The target is a eukaryotic transmembrane protein with this sequence: MNPSIWFSIGGLSGAAAIGFGAFGGHGLQNRVKEAKMLENWKTASYYHLINSVALLLVPFSKYHHIAGPLLASGTLLFSGSLYAMVLTDNRKLGMITPIGGLAMMGGWAALGLGARLPPSFV

The starting design is a 64-residue minibinder: DLLRFQLRFAINIVRSIIDANPDGDEAVRVRARAALTALEVAAREMDFPDEDIDEIEELLRRVQ

Predicted structure:
């Protein structure tokens, strides 16, 4: 896979994270009153945003073929499960969140280990 | 805080890319600027200290 795709995915994902965060601060509060669920949404949007920034950096990593998929799948599983839990009130979706956390941890590690220059910068 | 650690980790990656490419080609500068802009947005959204934002803005000035 062309490593530059992760920059594009990161940019689009980052825009979505900002949008979801804005919804959590304005629209969601009219429909969800439980403080813990509002906090879960905020947490999801924060990790969604920071992982999207990491995806922008993936093309600079020697291990882009590992970091990209782990960051993307980890974001989907971590933030996606929290978003879904809040919207559906299905607390069992929180069982998926730790799996996403492990995946994103692996992605950040791969990003960091592979970010050295030269000659891995392509 | 884990989020701040991740932010600072990303800042350091961008700094090392810039340091390694002092006369960097346009593709490097465009991607670095985009990443730094996103980092600044994240830092402001998460209410991180001004020192983090100042560091990002310093790096942005270097890649103009």
């Amino acid at each position: 896979m062309n490593p530059s795709i992760w920059f594009s995915i990161g940019g689009l994902s980052g825009a979505a994270a900002i949008g979801f965060g804005a919804f959590g601060g304005h629209g969601l509060q009219n429909r969800v009153k439980e403080a813990k669920m509002l906090e879960n949404w905020k947490t999801a949007s924060y990790y969604h945003l920071i992982n999207s920034v990491a995806l922008l950096l993936v093309p600079f990593s020697k291990y882009h073929h590992i970091a990209g998929p782990l960051l993307a799948s980890g974001t989907l599983l971590f933030s996606g499960s929290l978003y879904a839990m809040v919207l559906t009130d299905n607390r069992k979706l929180g069982m998926i969140t730790p799996i996403g956390g492990l995946a994103m941890m692996g992605g950040w590690a791969a990003l960091g280990l592979g970010a050295r220059l030269p000659p891995s910068f392509v | 805080d884990l989020l701040r650690f991740q932010l600072r980790f990303a800042i350091n990656i961008v700094r090392s890319i810039i340091d390694a490419n002092p006369d960097g080609d346009e593709a490097v500068r465009v991607r670095a600027r985009a990443a730094l802009t996103a980092l600044e947005v994240a830092a402001r959204e998460m209410d991180f200290p001004d020192e983090d934002i100042d560091e990002i803005e310093e790096l942005l000035r270097r890649v103009q």

The site is a largely hydrophobic, helical surface of the target. The binder's first helix runs from target Y46 and Y47, past I50 and W108, to L57 and F60. Its second helix lies against target F7, V53 and L49 and also reaches Y46. Every structure and binding change here is a computer prediction, not a laboratory observation.

Each candidate is made from, and compared with, the best design so far, which we call the reference.

## Candidate 1

Does Q6W/A34Y push the binder's affinity up or down? Far down, the prediction says. Q6, in the first helix, rests on target I50 and W108, and tryptophan keeps only W108. In the second helix, Y34 adds target L56 to alanine's contact with F7. Binder A35 also gains L56, but L2 loses target Y47 and A38 loses V53. The two large rings may prop the helices out of place, so we keep the starting design.

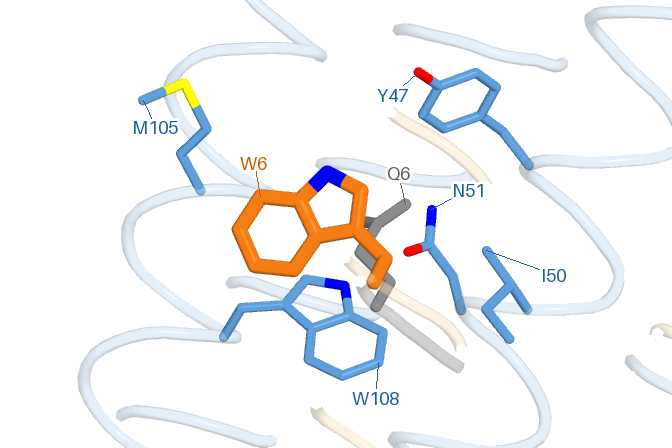
Q6W, with the old side chain in gray, the new one in orange, and target Y47, I50 and W108 in blue. Here and below, any dashes link polar atoms that lie close in one sampled model; the text follows the consensus of the predictions, so the two can differ.

## Candidate 2

After Q6I/I17Y, does the binder hold the target more or less avidly? Much less avidly, according to the model. I6 still meets target I50 and W108, and Y17, further along the first helix, meets F60 as isoleucine does. Binder L2 loses target Y47, but that seems too little to explain the drop.

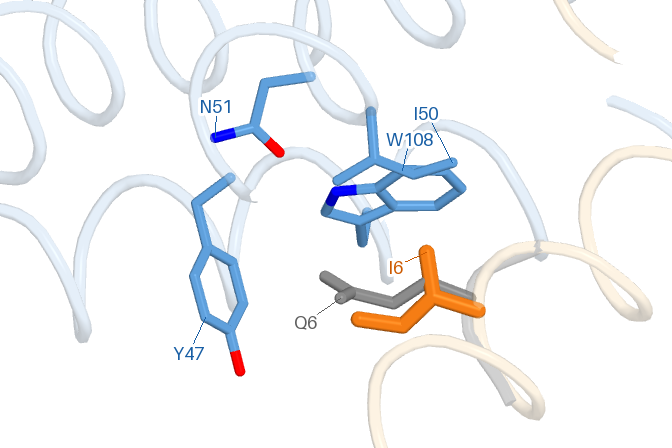
Q6I beside target Y47, I50 and W108.

## Candidate 3

How does binding shift, if at all, with A20Y? Predicted binding falls sharply. A20, in the first helix, has no lasting contact with the target, while tyrosine reaches P119 near the target's C terminus. The contacts don't explain the loss, but they show that touching more of the target is not automatically a gain.

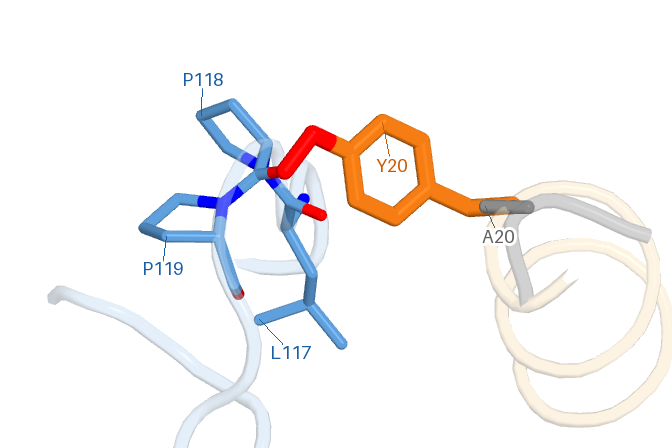
A20Y with target L117, P118 and P119.

## Candidate 4

Which way does L7Y/M46L move affinity? Steeply down, as computed. In the reference, binder L7 sits on target I50 and binder M46 on target Y46, one from each helix. The model cannot place this candidate reliably, so we have no new contacts to read and no way to divide the blame.

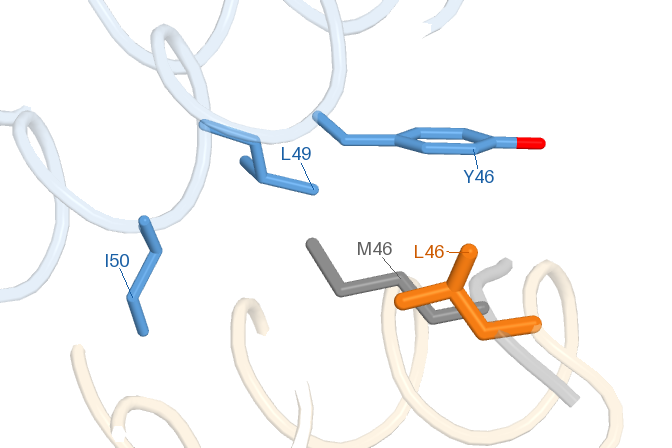
M46L near target Y46, L49 and I50.

## Candidate 5

With I13F/A42V, is the grip tighter or looser? Far looser, in the model. F13, in the first helix, keeps isoleucine's contacts with target L57, L111 and A115 and adds F60. V42, in the second, keeps target L49 and adds I50, while binder L7 loses I50. Both side chains grow, so one or both may crowd spots that are already filled.

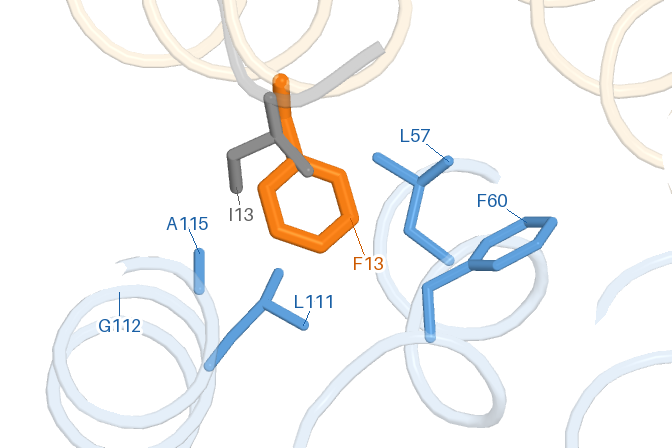
I13F among target L57, F60, L111 and A115.

## Candidate 6

What happens to binding with A10N/R31Q? It is predicted to drop a long way. Binder A10 lies against target W108, and R31, in the second helix, against F7 and F60. The candidate has no dependable bound structure. Asparagine's polar amide could be costly to bury, or glutamine could be too short to replace arginine, but the pair can't tell us which.

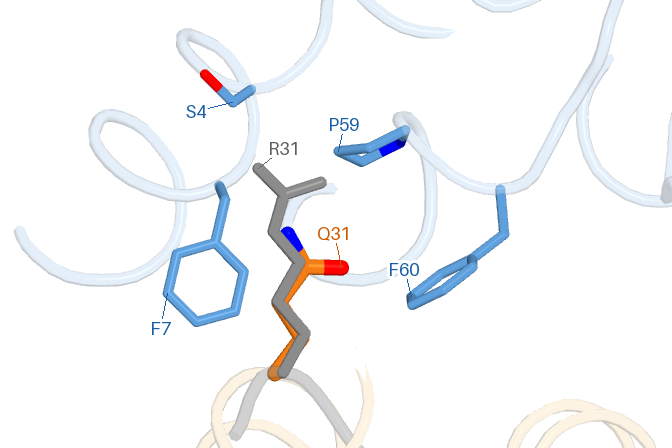
R31Q near target F7, P59 and F60.

## Candidate 7

Does L3A raise affinity or lower it? It lowers the computed affinity greatly. L3, near the start of the first helix, nestles against target Y46, Y47 and I50. Trim it to a methyl group and the model no longer finds a convincing way to dock the binder. This is a lone mutation, so we can infer that the leucine is an important hydrophobic anchor.

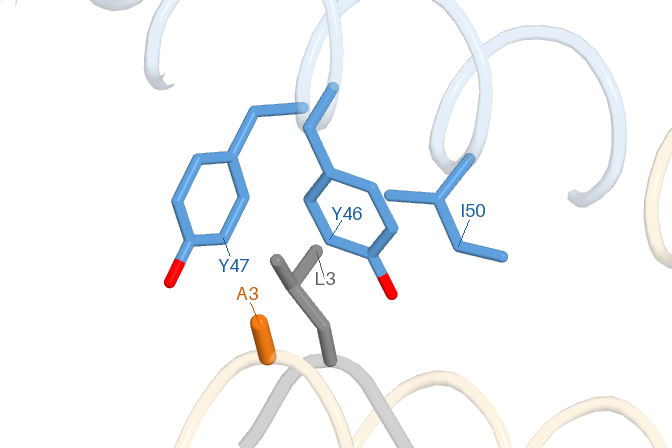
L3A with target Y46, Y47 and I50.

## Candidate 8

After M46V, is binding stronger or weaker? Much weaker, by prediction. Valine still touches target Y46, but the backbone hydrogen bond from neighboring binder E45 to Y46 disappears, and binder Q6 loses target I50. Methionine is long and flexible, whereas valine branches right beside the backbone and may seat this end of the second helix less well.

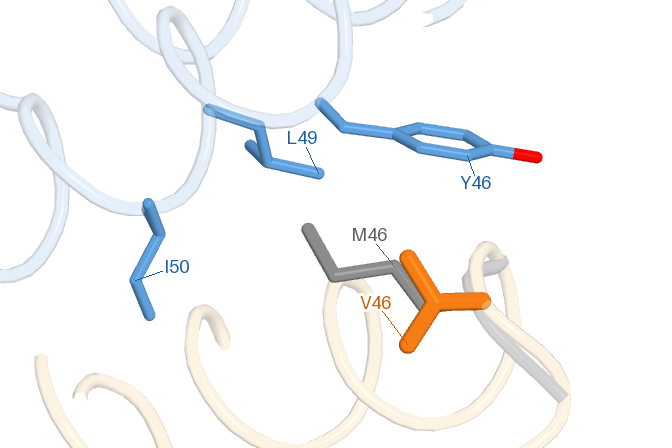
M46V beside target Y46, L49 and I50.

## Candidate 9

Does A34I/A38P shift binding, and in which direction? The model shifts it far downward. I34 stays on target F7, P38 stays on V53, and binder A35 picks up L56, so the contacts don't account for it. Proline lacks the backbone NH that a helix needs, which makes it a suspect within the second helix, though it isn't tested alone.

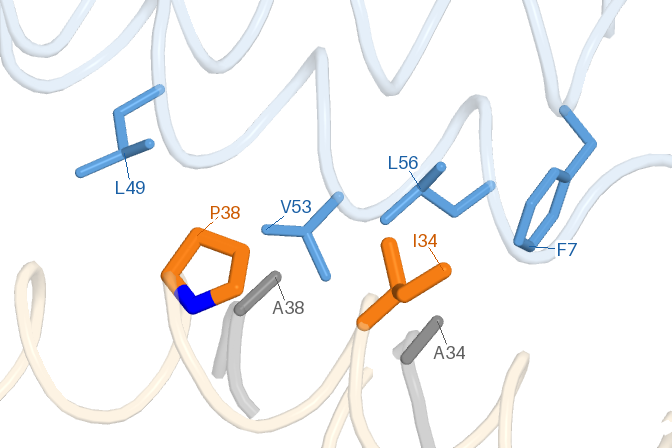
A34I and A38P with target F7, V53 and L56.

## Candidate 10

Does A35S/M46F send affinity up or down? Down by a wide margin, the model predicts. Binder A35 sits against target L57, while serine only grazes V53, L56 and L57, nonpolar side chains with nothing to offer a hydroxyl. F46 keeps target Y46 and adds I50. Either mutation could be responsible, but leucine, valine and phenylalanine at binder position 46 have now each appeared in a losing candidate.

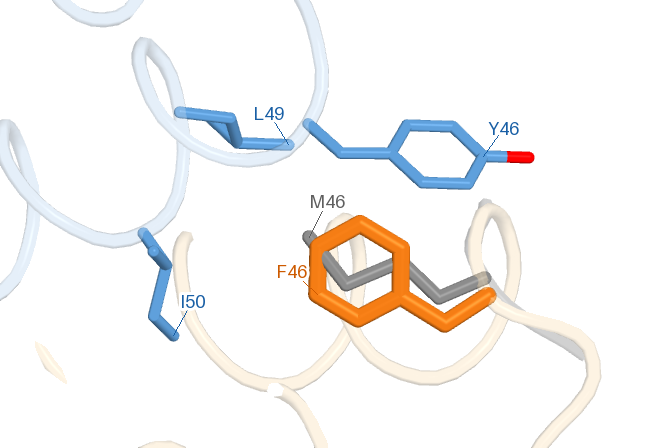
M46F beside target Y46, L49 and I50.

## Candidate 11

After Q6S/R31F, does the binder cling more or less tightly? Far less tightly, as modelled, and its position on the target becomes uncertain. Serine may be too short to span target I50 and W108 as Q6 does. Phenylalanine looks like a reasonable partner for R31's neighbors, target F7 and F60, but we can't separate the two effects.

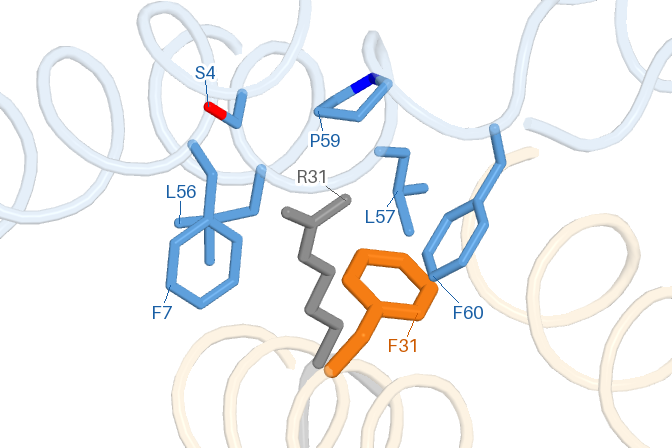
R31F laid onto the earlier design's pose, near target F7, L56 and F60.

## Candidate 12

How does binding respond, if at all, to S16G/A27E? Predicted binding improves. S16, in the first helix, just brushes target A115, and glycine just brushes R116 instead. Position 27, in the second helix, has no persistent target contact as either alanine or glutamate. The contacts leave this gain unexplained. Both mutations carry forward into the new reference.

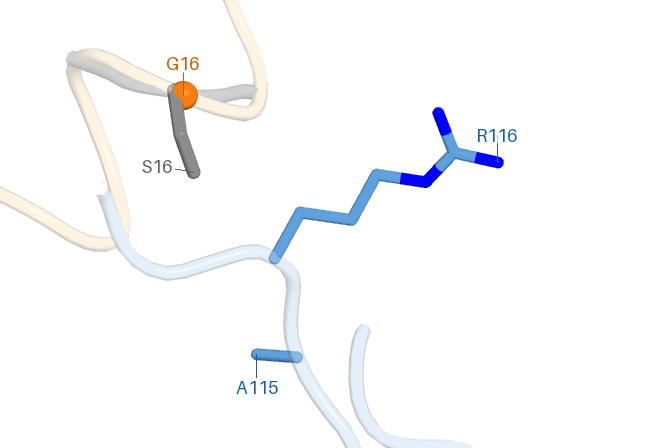
S16G next to target A115 and R116.

## Candidate 13

Does A32L push affinity up or down? Up, the computation says. A32, in the second helix, makes no regular contact with the target, but leucine reaches F60. Binder A35 also gains target L56, while I13 loses L57. Covering more of an aromatic ring with a nonpolar side chain is a plausible source of the gain. L32 joins the reference.

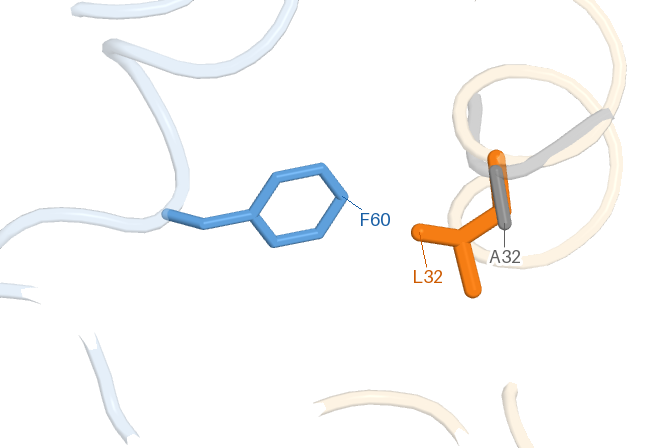
A32L beside target F60.

## Candidate 14

After L3K/L39H, is the target held more or less firmly? Much less firmly, by the model's estimate, and no trustworthy complex emerges. Binder L3 loses the leucine that fits against target Y46, Y47 and I50, and so does position 39, which faces V53 from the second helix. Charged or polar groups probably suit these greasy spots poorly, though their separate costs are unknown.

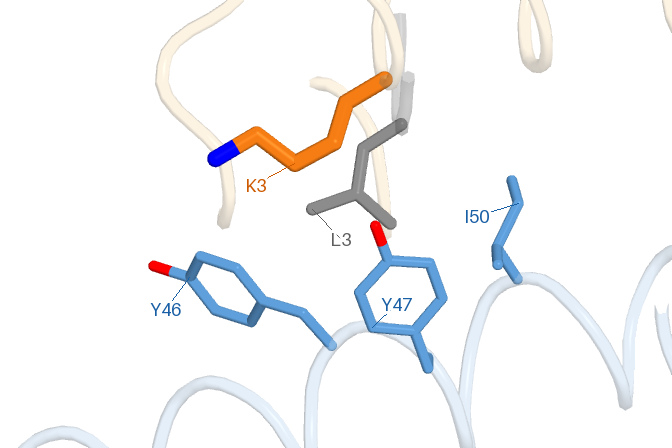
L3K laid onto the earlier design's pose, with target Y46, Y47 and I50.

## Candidate 15

How does binding shift, if at all, with V41L? It stays about level in the prediction. V41, in the second helix, only skims target I18, and the longer leucine settles against it. That extra contact apparently adds little, so the reference keeps valine.

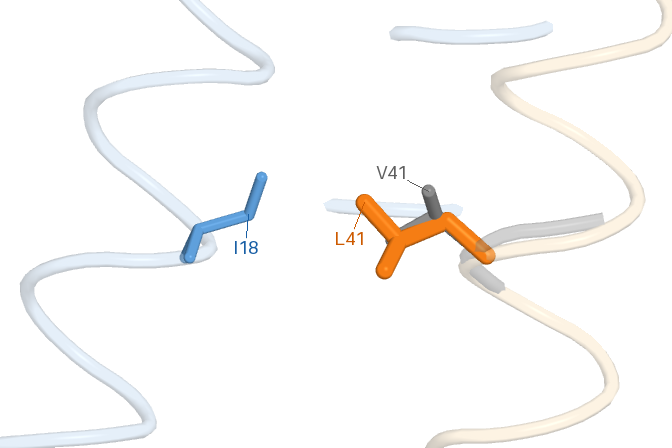
V41L beside target I18.

## Candidate 16

Which way does R15H/R31M take affinity? A long way down, as computed. Position 15, in the first helix, has no consistent target contact before or after. M31 keeps target F7 and F60 and adds P59 and F121, so the contacts don't explain the fall. The pair also removes two positive charges, which might matter to the binder's own structure.

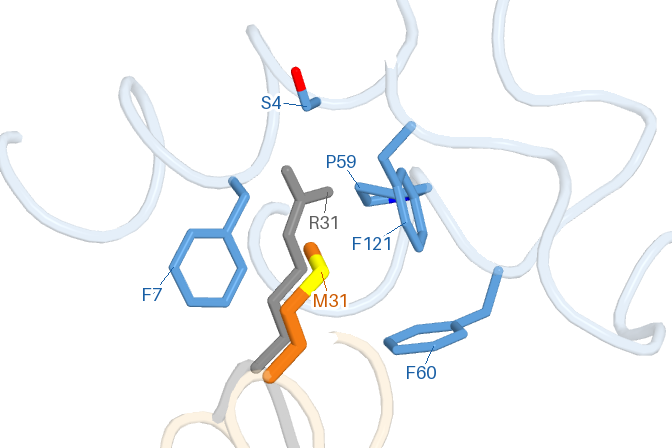
R31M among target F7, P59, F60 and F121.

## Candidate 17

After A10L/A34V, does the binder bind more or less avidly? More avidly, the model suggests. Binder A10 touches only target W108, while leucine also reaches I50, V53, A54 and L57. V34 stays on target F7, as alanine does. Filling a hydrophobic hollow in the middle of the site is the likelier explanation, and it fits the poor showing of the candidate with asparagine there. Neither mutation is tested alone, however, and both enter the reference.

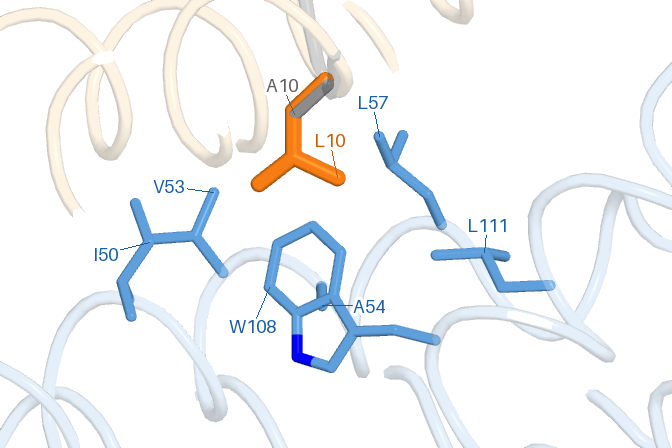
A10L surrounded by target I50, V53, A54, L57 and W108.

## Candidate 18

What does L7H/R31Y do to binding? Little or nothing, by prediction. H7 keeps leucine's contact with target I50. R31 now rests only on target F7, and tyrosine adds F60, while binder A35 loses target L56. Either both substitutions are tolerated or their effects cancel, so the earlier losses don't establish that position 31 needs arginine. The reference stays.

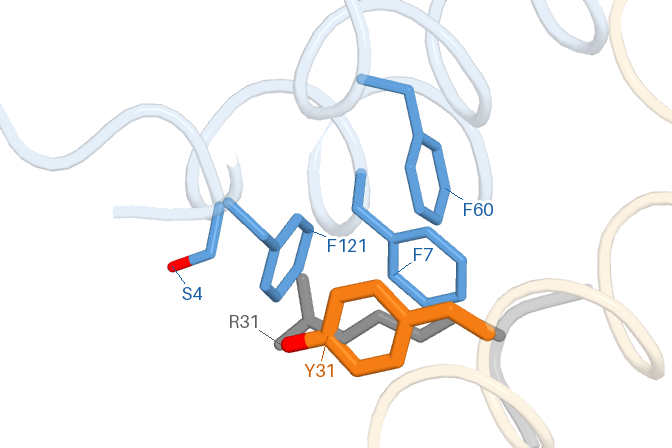
R31Y near target F7 and F60.

## Candidate 19

Does L3K/Q6M move affinity up or down? Down, the model says. K3 keeps target Y46 and Y47 but loses I50, while M6 adds Y47 to glutamine's contacts with I50 and W108. Binder L7 and L10 also lose target I50, and M46 loses L49. The first helix seems to sit less snugly over I50, consistent with the other replacements of L3, although Q6M may contribute.

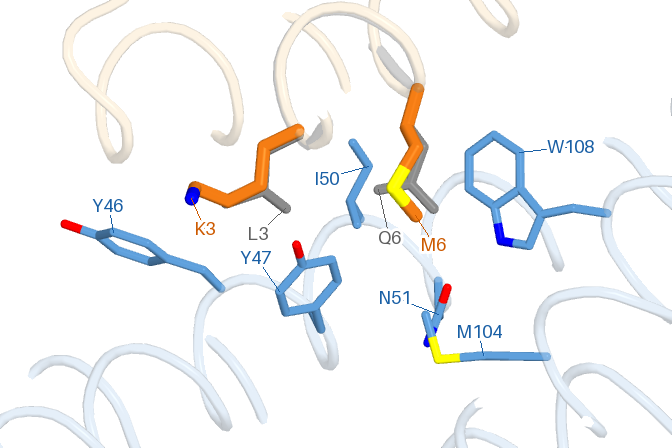
L3K and Q6M with target Y46, Y47, I50 and W108.

## The resulting design

The best design overall is candidate 17, which carries A10L/S16G/A27E/A32L/A34V. Its predicted binding is far better than the starting design's, and the model is confident about its interface.

Its sequence is: DLLRFQLRFLINIVRGIIDANPDGDEEVRVRLRVALTALEVAAREMDFPDEDIDEIEELLRRVQ

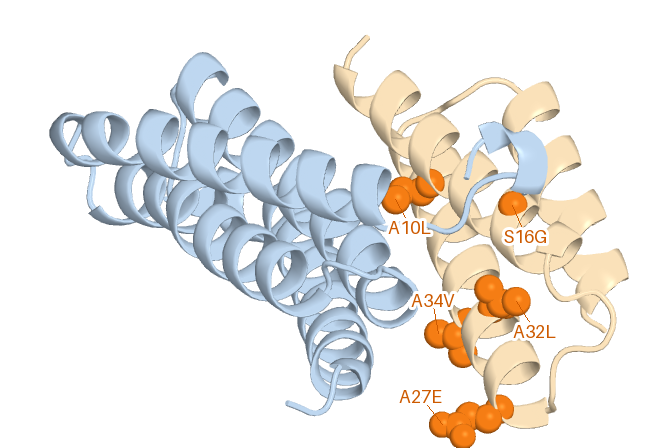
The final complex, with the target in pale blue, the binder in pale orange, and side chains that differ from the start as orange spheres.

## What this target wants

The predictions favor a binder that covers this surface with well-fitted, mostly nonpolar side chains. In the first helix, they favor leucine at position 3 against target Y46, Y47 and I50, and leucine at 10 between I50, V53, A54, L57 and W108, though the latter arrives together with V34. Binder Q6, F9, I13 and I17 extend the contact across target W108, L111 and F60. No candidate that replaces Q6 does as well as its reference, but each carries another mutation too.

In the second helix, the predictions favor leucine at 32 against target F60 and flexible methionine at 46 against target Y46, beside the backbone hydrogen bond from binder E45. The best design has valine at 34 on target F7, small residues at 35, 38 and 42, and leucine at 39, facing target L49, V53, L56 and L57. It also keeps G16 and E27, for a joint benefit the contacts can't explain. Positions 7, 31 and 41 appear to allow some variation.

The clearest things to avoid, in these predictions, are alanine at binder position 3, valine at 46 and tyrosine at 20. Paired mutations also argue for caution with lysine at 3, proline inside the second helix, polar groups at 10, 35 and 39, and large rings at 6, 13, 17 and 34. Added bulk seems to pay when it covers open hydrophobic surface while leaving the existing anchors seated.